Researcher: The target is a PTS EIIB type-4 domain-containing protein from Bacillota. Its sequence is: MIEVLRVDDRLLHGQVAVSWTRYFKVDVILVANDHLITDKDMQVAFKLATPAGIVLSMKSLQGAVNVINNPKHAARKIMVITKDLNDAKFICENTKGAIKDILLGGLRNGEEKKQIDMNSYMSDQDIQVMDELEKKEYHIYMQSVPTSKKLSTKDIRNAFNK

The starting design is a 65-residue minibinder: MKKTEKEYKEYLKEFYEKFQKGRFKAFLDNAEAFKELLVIAFYNYFGLPYGTKEEQKKLIEEILK

Structure prediction before any mutation:
Amino acid sequence: MIEVLRVDDRLLHGQVAVSWTRYFKVDVILVANDHLITDKDMQVAFKLATPAGIVLSMKSLQGAVNVINNPKHAARKIMVITKDLNDAKFICENTKGAIKDILLGGLRNGEEKKQIDMNSYMSDQDIQVMDELEKKEYHIYMQSVPTSKKLSTKDIRNAFNK
Amino acid sequence: MKKTEKEYKEYLKEFYEKFQKGRFKAFLDNAEAFKELLVIAFYNYFGLPYGTKEEQKKLIEEILK
Repeated sequence: MIEVLRVDDRLLHGQVAVSWTRYFKVDVILVANDHLITDKDMQVAFKLATPAGIVLSMKSLQGAVNVINNPKHAARKIMVITKDLNDAKFICENTKGAIKDILLGGLRNGEEKKQIDMNSYMSDQDIQVMDELEKKEYHIYMQSVPTSKKLSTKDIRNAFNK
Repeated sequence: MKKTEKEYKEYLKEFYEKFQKGRFKAFLDNAEAFKELLVIAFYNYFGLPYGTKEEQKKLIEEILK
């Protein structure tokens, strides 16, 4: 069972590894990224950051889809992580019904991006993808850590359009 | 064989310096985020409860010294 799909452009880092795995009580962290599977140094870094007792799985986008769609893993509590909303969309579109909640995490500043929250910035394209996913009935919210304020899609749009 | 705290701190320092130069540096691009990874790795390795923010800062300084 997929507890949440988290979007975070740093993928797995301290706050994600500790706070969110504890909050959701997940058994598995599934990091879905096409570049990660060939980057052994980054793989070592993510293994070091993973709490004891949590299984870390690092897959390509398609490999993550295959894991999620495999009924063998249905009893596991899985947190999926992608680097951006486009990758999240890919996972969602290919795992029909398995994912219900999308948690937007850290999204770094960039050209043509607007600040939404202290550590999260979004472009016009990010908002478009968010809207497409919400129209398909995915529940989307932004929250940095479990103790911080949740931002709804309405809150996100208001911040983007201010 | 399990490393001592001193040995693991040295390992984490070497790991940090190696990663500052590669593709991983560009991915994180935030020295603070990477330092948090070192702290998490240390506490995970020894099975320790995570310390206060101040204790974590001291640990980072000791690792990177």

Where does it sit?

Modeller: Against a largely hydrophobic helical stretch of the target, from Asp41 to Ala49, and around nearby Leu11 and Val18. Every structure and outcome here is computed rather than measured.

Researcher: Each swap goes into the best binder so far, the parent. Binder loop residue Leu28 only grazes target Arg10 and Arg108. What is expected of p.Leu28Phe?

Modeller: Binding likely improves, and this becomes the parent. Phe28 rests against target His13 and Met42, while binder Arg23 and Phe24 gain contacts with target Asp41. The benefit may come from the loop resettling rather than from the ring itself.

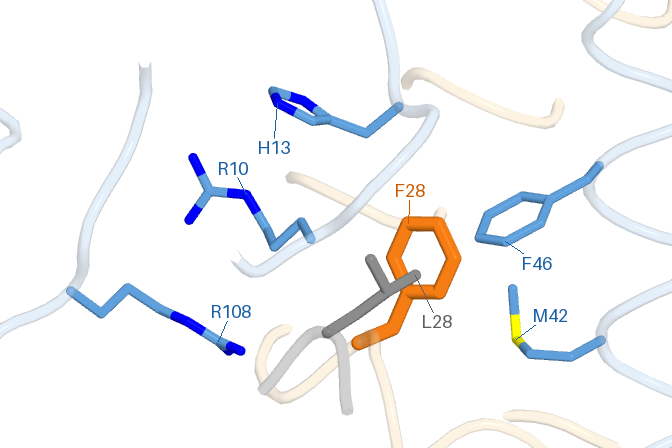
The p.Leu28Phe swap, with the old side chain gray, the new one orange, and target Arg10, His13, Met42, Phe46 and Arg108 blue. The close-ups each come from a single predicted structure, whose polar contacts are dashed; the text counts only contacts that most of the models share.

Researcher: Would p.Phe28Gln, replacing that ring against target His13 and Met42, make the binder better?

Modeller: Probably, yes, so it carries forward. Gln28 has no lasting target contact, and some loop packing goes, though binder Phe24 gains a backbone hydrogen bond to target Asp41. Perhaps this position prefers a polar residue facing water.

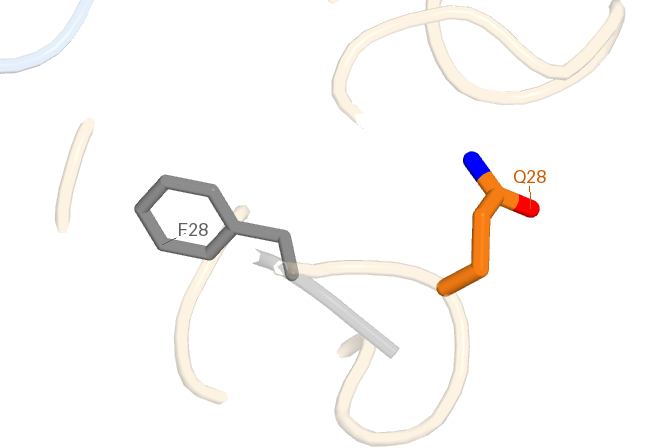
The p.Phe28Gln swap, with the old binder overlaid on the new pose and no target residue near enough to draw.

Researcher: Ile40, in binder helix 2, touches target Gly14, Gln15 and Ala49. With p.Ile40Thr, would binding get stronger?

Modeller: No, it is predicted to stay about the same, and the parent stands. Thr40 loses target Ala49 but keeps the other contacts and hydrogen-bonds to Gln15, which may offset the lost packing.

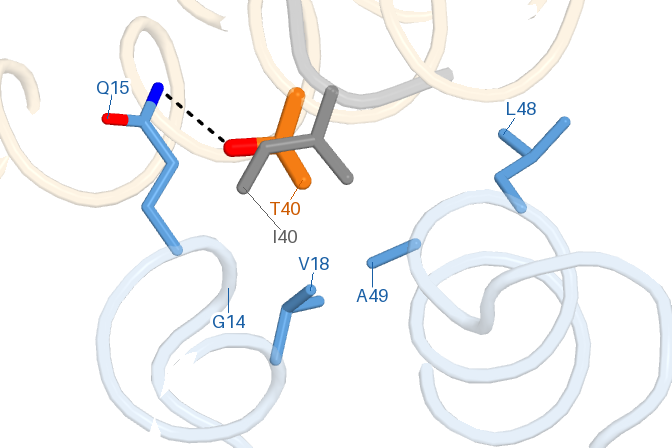
The p.Ile40Thr swap beside target Gly14, Gln15, Val18 and Ala49.

Researcher: Binder loop residue Phe24 lies against target Asp41 and Ala45, besides making that backbone bond. Does p.Phe24Gln make the binder stick better?

Modeller: No, predicted binding is far worse. Gln24 holds no steady contact, and binder Leu37 loses target Ala45. The ring probably anchors the loop by covering the target helix, which a flexible amide does poorly.

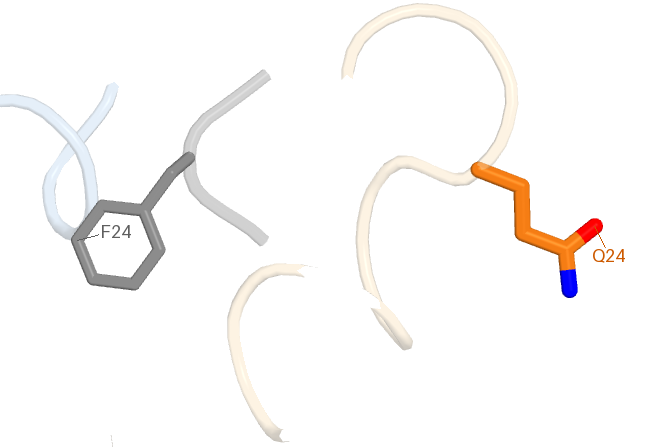
The p.Phe24Gln swap, with the old binder overlaid on the new pose and no target residue within drawing range.

Researcher: Gln56, in binder helix 3, hydrogen-bonds to target Gln15. Does p.Gln56Met weaken or strengthen binding?

Modeller: It weakens it sharply in the prediction, and the binder cannot be placed reliably. Methionine lacks the amide for that bond, but without a trustworthy pose the cause is uncertain.

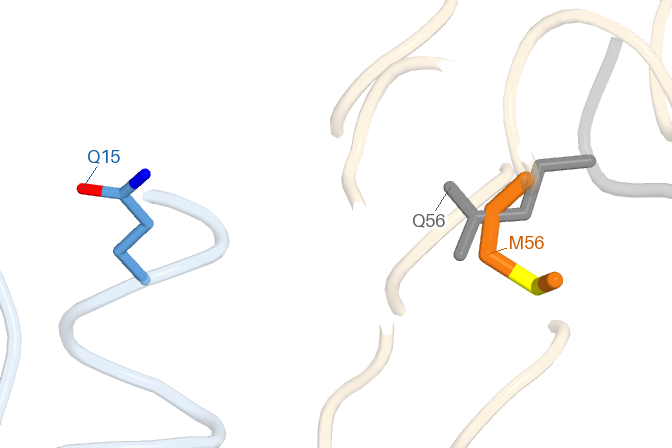
The p.Gln56Met swap beside target Gln15.

Researcher: Binder loop residue Asn30 just brushes target Arg10. Is p.Asn30Asp better, worse or a tie?

Modeller: A predicted tie, so Asn30 stays. Asp30 forms a salt bridge with target Arg10, but the cost of stripping water from both charges may cancel the gain.

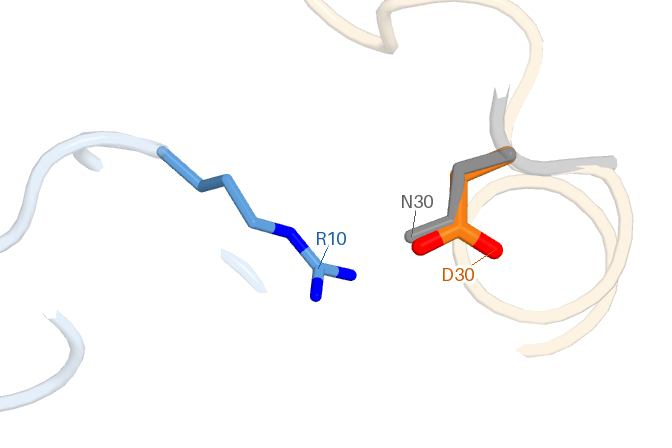
The p.Asn30Asp swap beside target Arg10.

Researcher: Back to binder Ile40, against target Gly14, Gln15 and Ala49. How should p.Ile40Gln compare with the parent?

Modeller: Binding is likely much impaired. Of those contacts, Gln40 keeps only Gly14, and binder Phe24 loses its backbone bond. Since threonine is tolerated, a compact, beta-branched shape seems to matter more here than being strictly nonpolar.

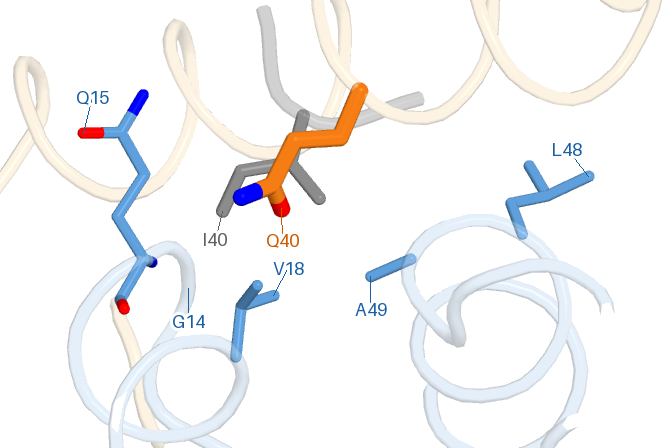
The p.Ile40Gln swap beside target Gly14, Gln15, Val18 and Ala49.

Researcher: Val39, in binder helix 2, has no regular target partner. Would p.Val39Ile improve the design?

Modeller: Probably not; it looks unchanged, and the parent stays. Ile39 finds no partner either. Binder Gln56 loses its bond to target Gln15 at no evident cost, so that bond alone hardly explains the methionine result.

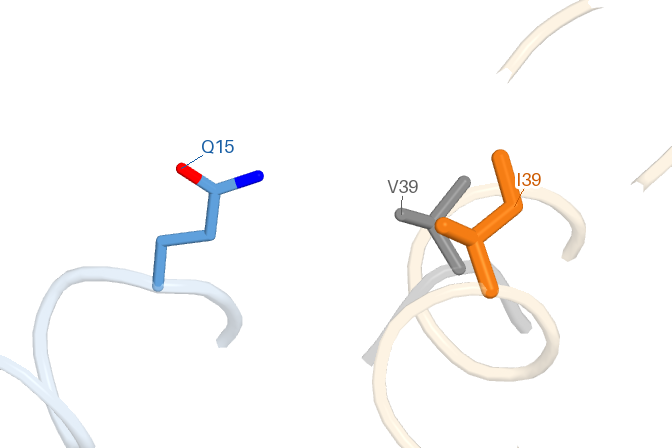
The p.Val39Ile swap with target Gln15.

Researcher: Binder loop residue Ala26 sits against target Met42. Would the design bind more strongly with p.Ala26Thr?

Modeller: No, it is expected to weaken greatly, and no dependable pose emerges. A hydroxyl may be unwelcome beside the greasy methionine, though there are no contacts to confirm that.

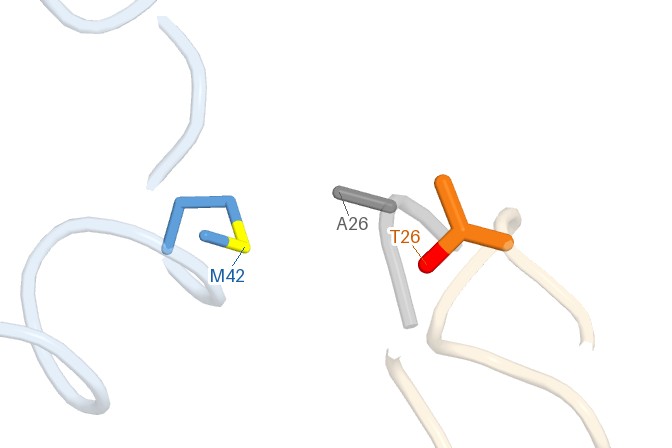
The p.Ala26Thr variant laid onto the parent's pose, with target Met42.

Researcher: Tyr50, in a later binder loop, leans on target Gln15 and Val18. Does p.Tyr50Ile help it stick?

Modeller: No, modelled binding gets worse. Ile50 only skims target Gln15, Val18 and Arg22, and the binder shifts position. Isoleucine probably lacks the ring's reach and broad face.

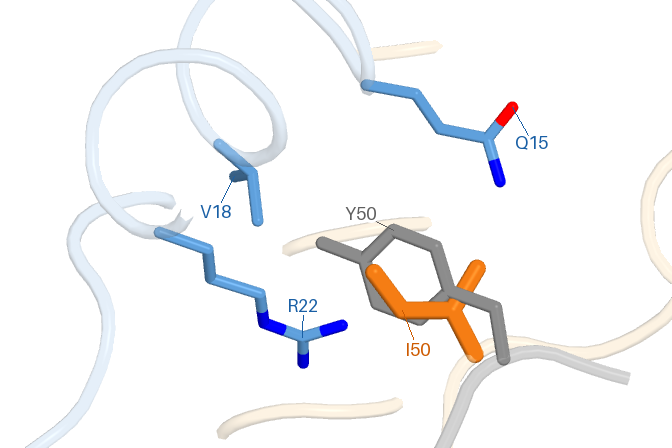
The p.Tyr50Ile swap beside target Gln15, Val18 and Arg22.

Researcher: Ala41, in binder helix 2, touches target Leu48. Does p.Ala41Met weaken or strengthen binding?

Modeller: It strengthens predicted binding, giving a new parent. Met41 spans target Ala45 and Leu48, and in binder helix 1, Phe15 and Tyr11 gain contacts with that pair. Some contacts elsewhere go, but the longer nonpolar chain plausibly fills space that alanine leaves empty.

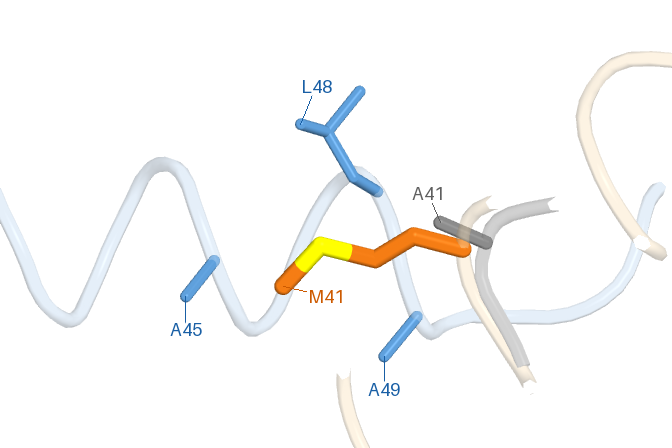
The p.Ala41Met swap beside target Ala45, Leu48 and Ala49.

Researcher: In this parent, binder Ala26 makes a backbone hydrogen bond to target Arg108. How would you tag p.Ala26Ile: better, worse or tie?

Modeller: Better, by prediction, and it is kept. Ile26 retains the bond and nestles against target Arg10, Leu11 and Met42. Isoleucine branches as threonine does, so its larger, wholly nonpolar surface probably makes the difference, although the two swaps have different parents.

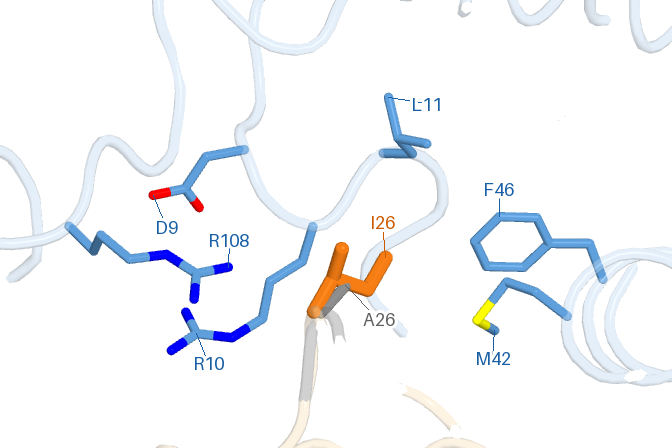
The p.Ala26Ile swap among target Arg10, Leu11, Met42 and Arg108.

Researcher: Binder Asn30 now rests on target Arg10. What is the expected outcome of p.Asn30Trp?

Modeller: Binding is likely severely impaired, even though Trp30 touches target Asp9, Arg10 and Arg108. The added contacts don't explain the drop; perhaps a bulky ring suits this charged patch poorly.

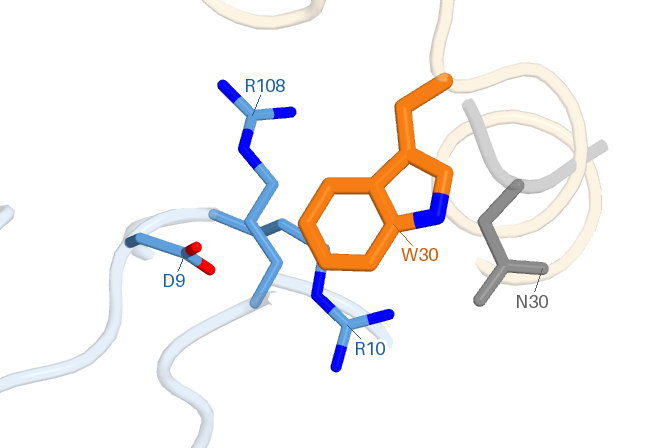
The p.Asn30Trp swap beside target Asp9, Arg10 and Arg108.

Researcher: Binder Ile26 contacts target Arg10, Leu11 and Met42, with its backbone bond to Arg108. Would p.Ile26Asn be an improvement?

Modeller: Probably not; it looks far worse. Asn26 keeps target Arg10 and the backbone bond but loses Leu11 and Met42, and binder Asp29 loses its salt bridge to target Arg10. As with threonine, a polar group seems mismatched to this hydrophobic spot.

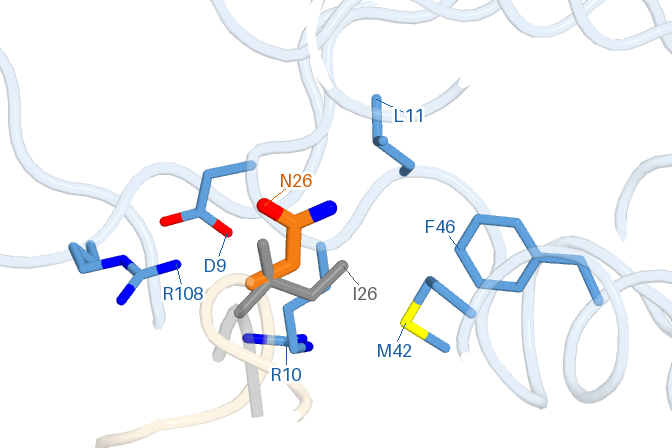
The p.Ile26Asn swap among target Arg10, Leu11, Met42 and Arg108.

Researcher: Leu37, in binder helix 2, meets target Ala49. If the binder carried p.Leu37Thr, would binding strengthen?

Modeller: No, it is predicted to weaken instead. Thr37 hydrogen-bonds to the backbone of target Gly14, but the Ala49 contact goes, as does binder Lys18's salt bridge to target Asp41. The new bond apparently cannot repay those losses.

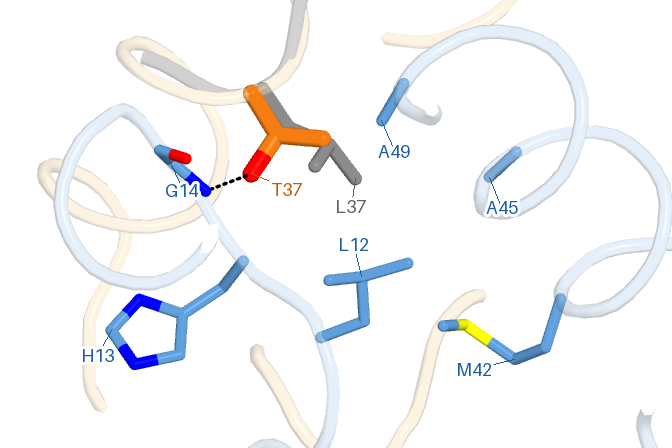
The p.Leu37Thr swap near target Gly14, Ala45 and Ala49.

Researcher: Asn44, in binder helix 2, hydrogen-bonds to the backbone of target Leu48, Ala49 and Thr50. In your view, does p.Asn44Val give a better grip?

Modeller: No, computed binding is much worse, with no credible placement of the binder. Valine's side chain cannot form hydrogen bonds, so the swap probably removes an anchor.

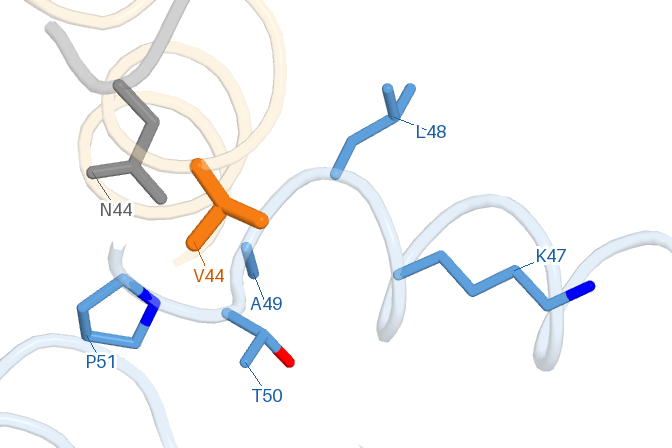
The p.Asn44Val variant laid onto the parent's pose, with target Leu48, Ala49 and Thr50.

Researcher: Tyr8, in binder helix 1, makes only glancing contact with target Leu48. Does p.Tyr8Val weaken or strengthen binding?

Modeller: It weakens it, as modelled. Val8 has no persistent target contact, and binder Tyr11 loses target Leu48. Tyr8 may act indirectly by holding that neighbour in place.

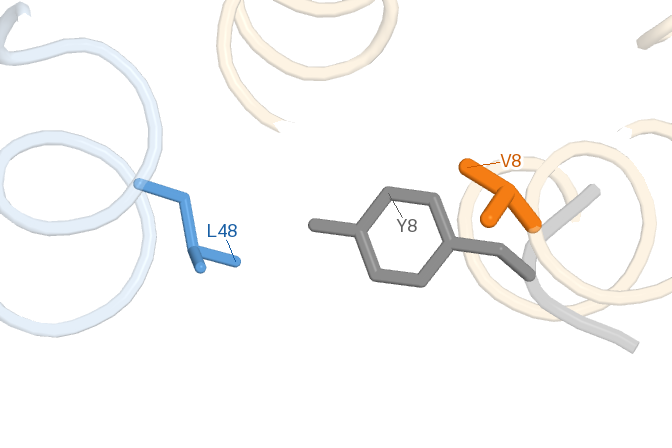
The p.Tyr8Val swap with target Leu48.

Researcher: Take binder Asn44 again, bonded to the backbone of target Leu48, Ala49 and Thr50. Is p.Asn44Trp better, worse or a tie?

Modeller: Worse, by a wide predicted margin. Trp44 lies against target Ala49, Thr50 and Pro51 but keeps only the bond to Ala49. Together with valine, this suggests that nonpolar surface cannot replace the small amide's hydrogen bonds.

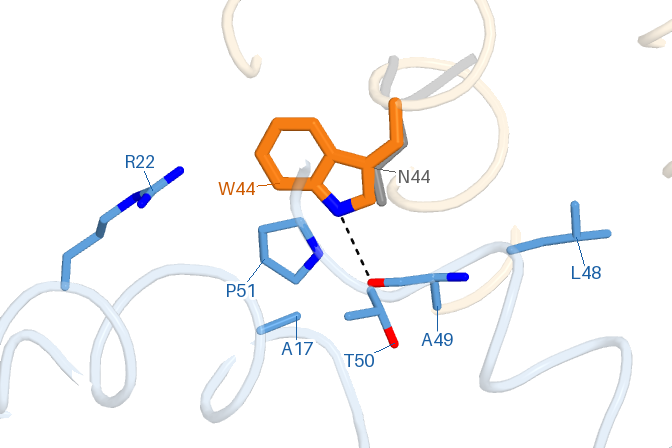
The p.Asn44Trp swap beside target Leu48, Ala49, Thr50 and Pro51.

Researcher: Which design comes out best overall?

Modeller: The one carrying p.Ala26Ile/p.Leu28Gln/p.Ala41Met, with a confidently modelled interface and far better predicted binding than the start. Its sequence is: MKKTEKEYKEYLKEFYEKFQKGRFKIFQDNAEAFKELLVIMFYNYFGLPYGTKEEQKKLIEEILK

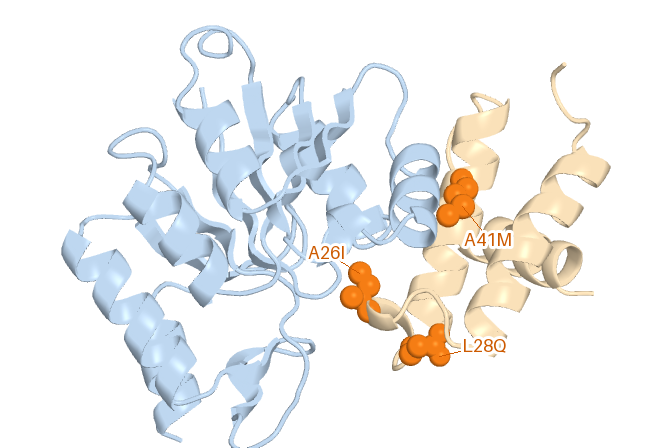
The final complex, with the target pale blue, the binder pale orange and the side chains that differ from the start as orange spheres.

Researcher: So what does this target want from a binder?

Modeller: The predictions favor nonpolar cover over target Leu11, Met42, Ala45, Leu48 and Ala49. On the binder, that means an aromatic ring at 24 and substantial hydrophobic side chains at 26, 37 and 41. They also favor a compact branched residue at 40, tyrosines at 8 and 50, glutamines at 28 and 56, and asparagine at 44 to bond with the target backbone. Binder Tyr11, Phe15 and Phe27 add packing, while binder Lys18, Arg23 and Asp29 supply salt bridges, though no swap tests these directly.

The predictions argue against polar residues at binder positions 24, 26 and 37, a long polar chain at 40, tryptophan at 30, and giving up the amide at 44 or 56. An extra contact is not enough by itself: the side chain also has to match the shape and polarity of the patch it meets.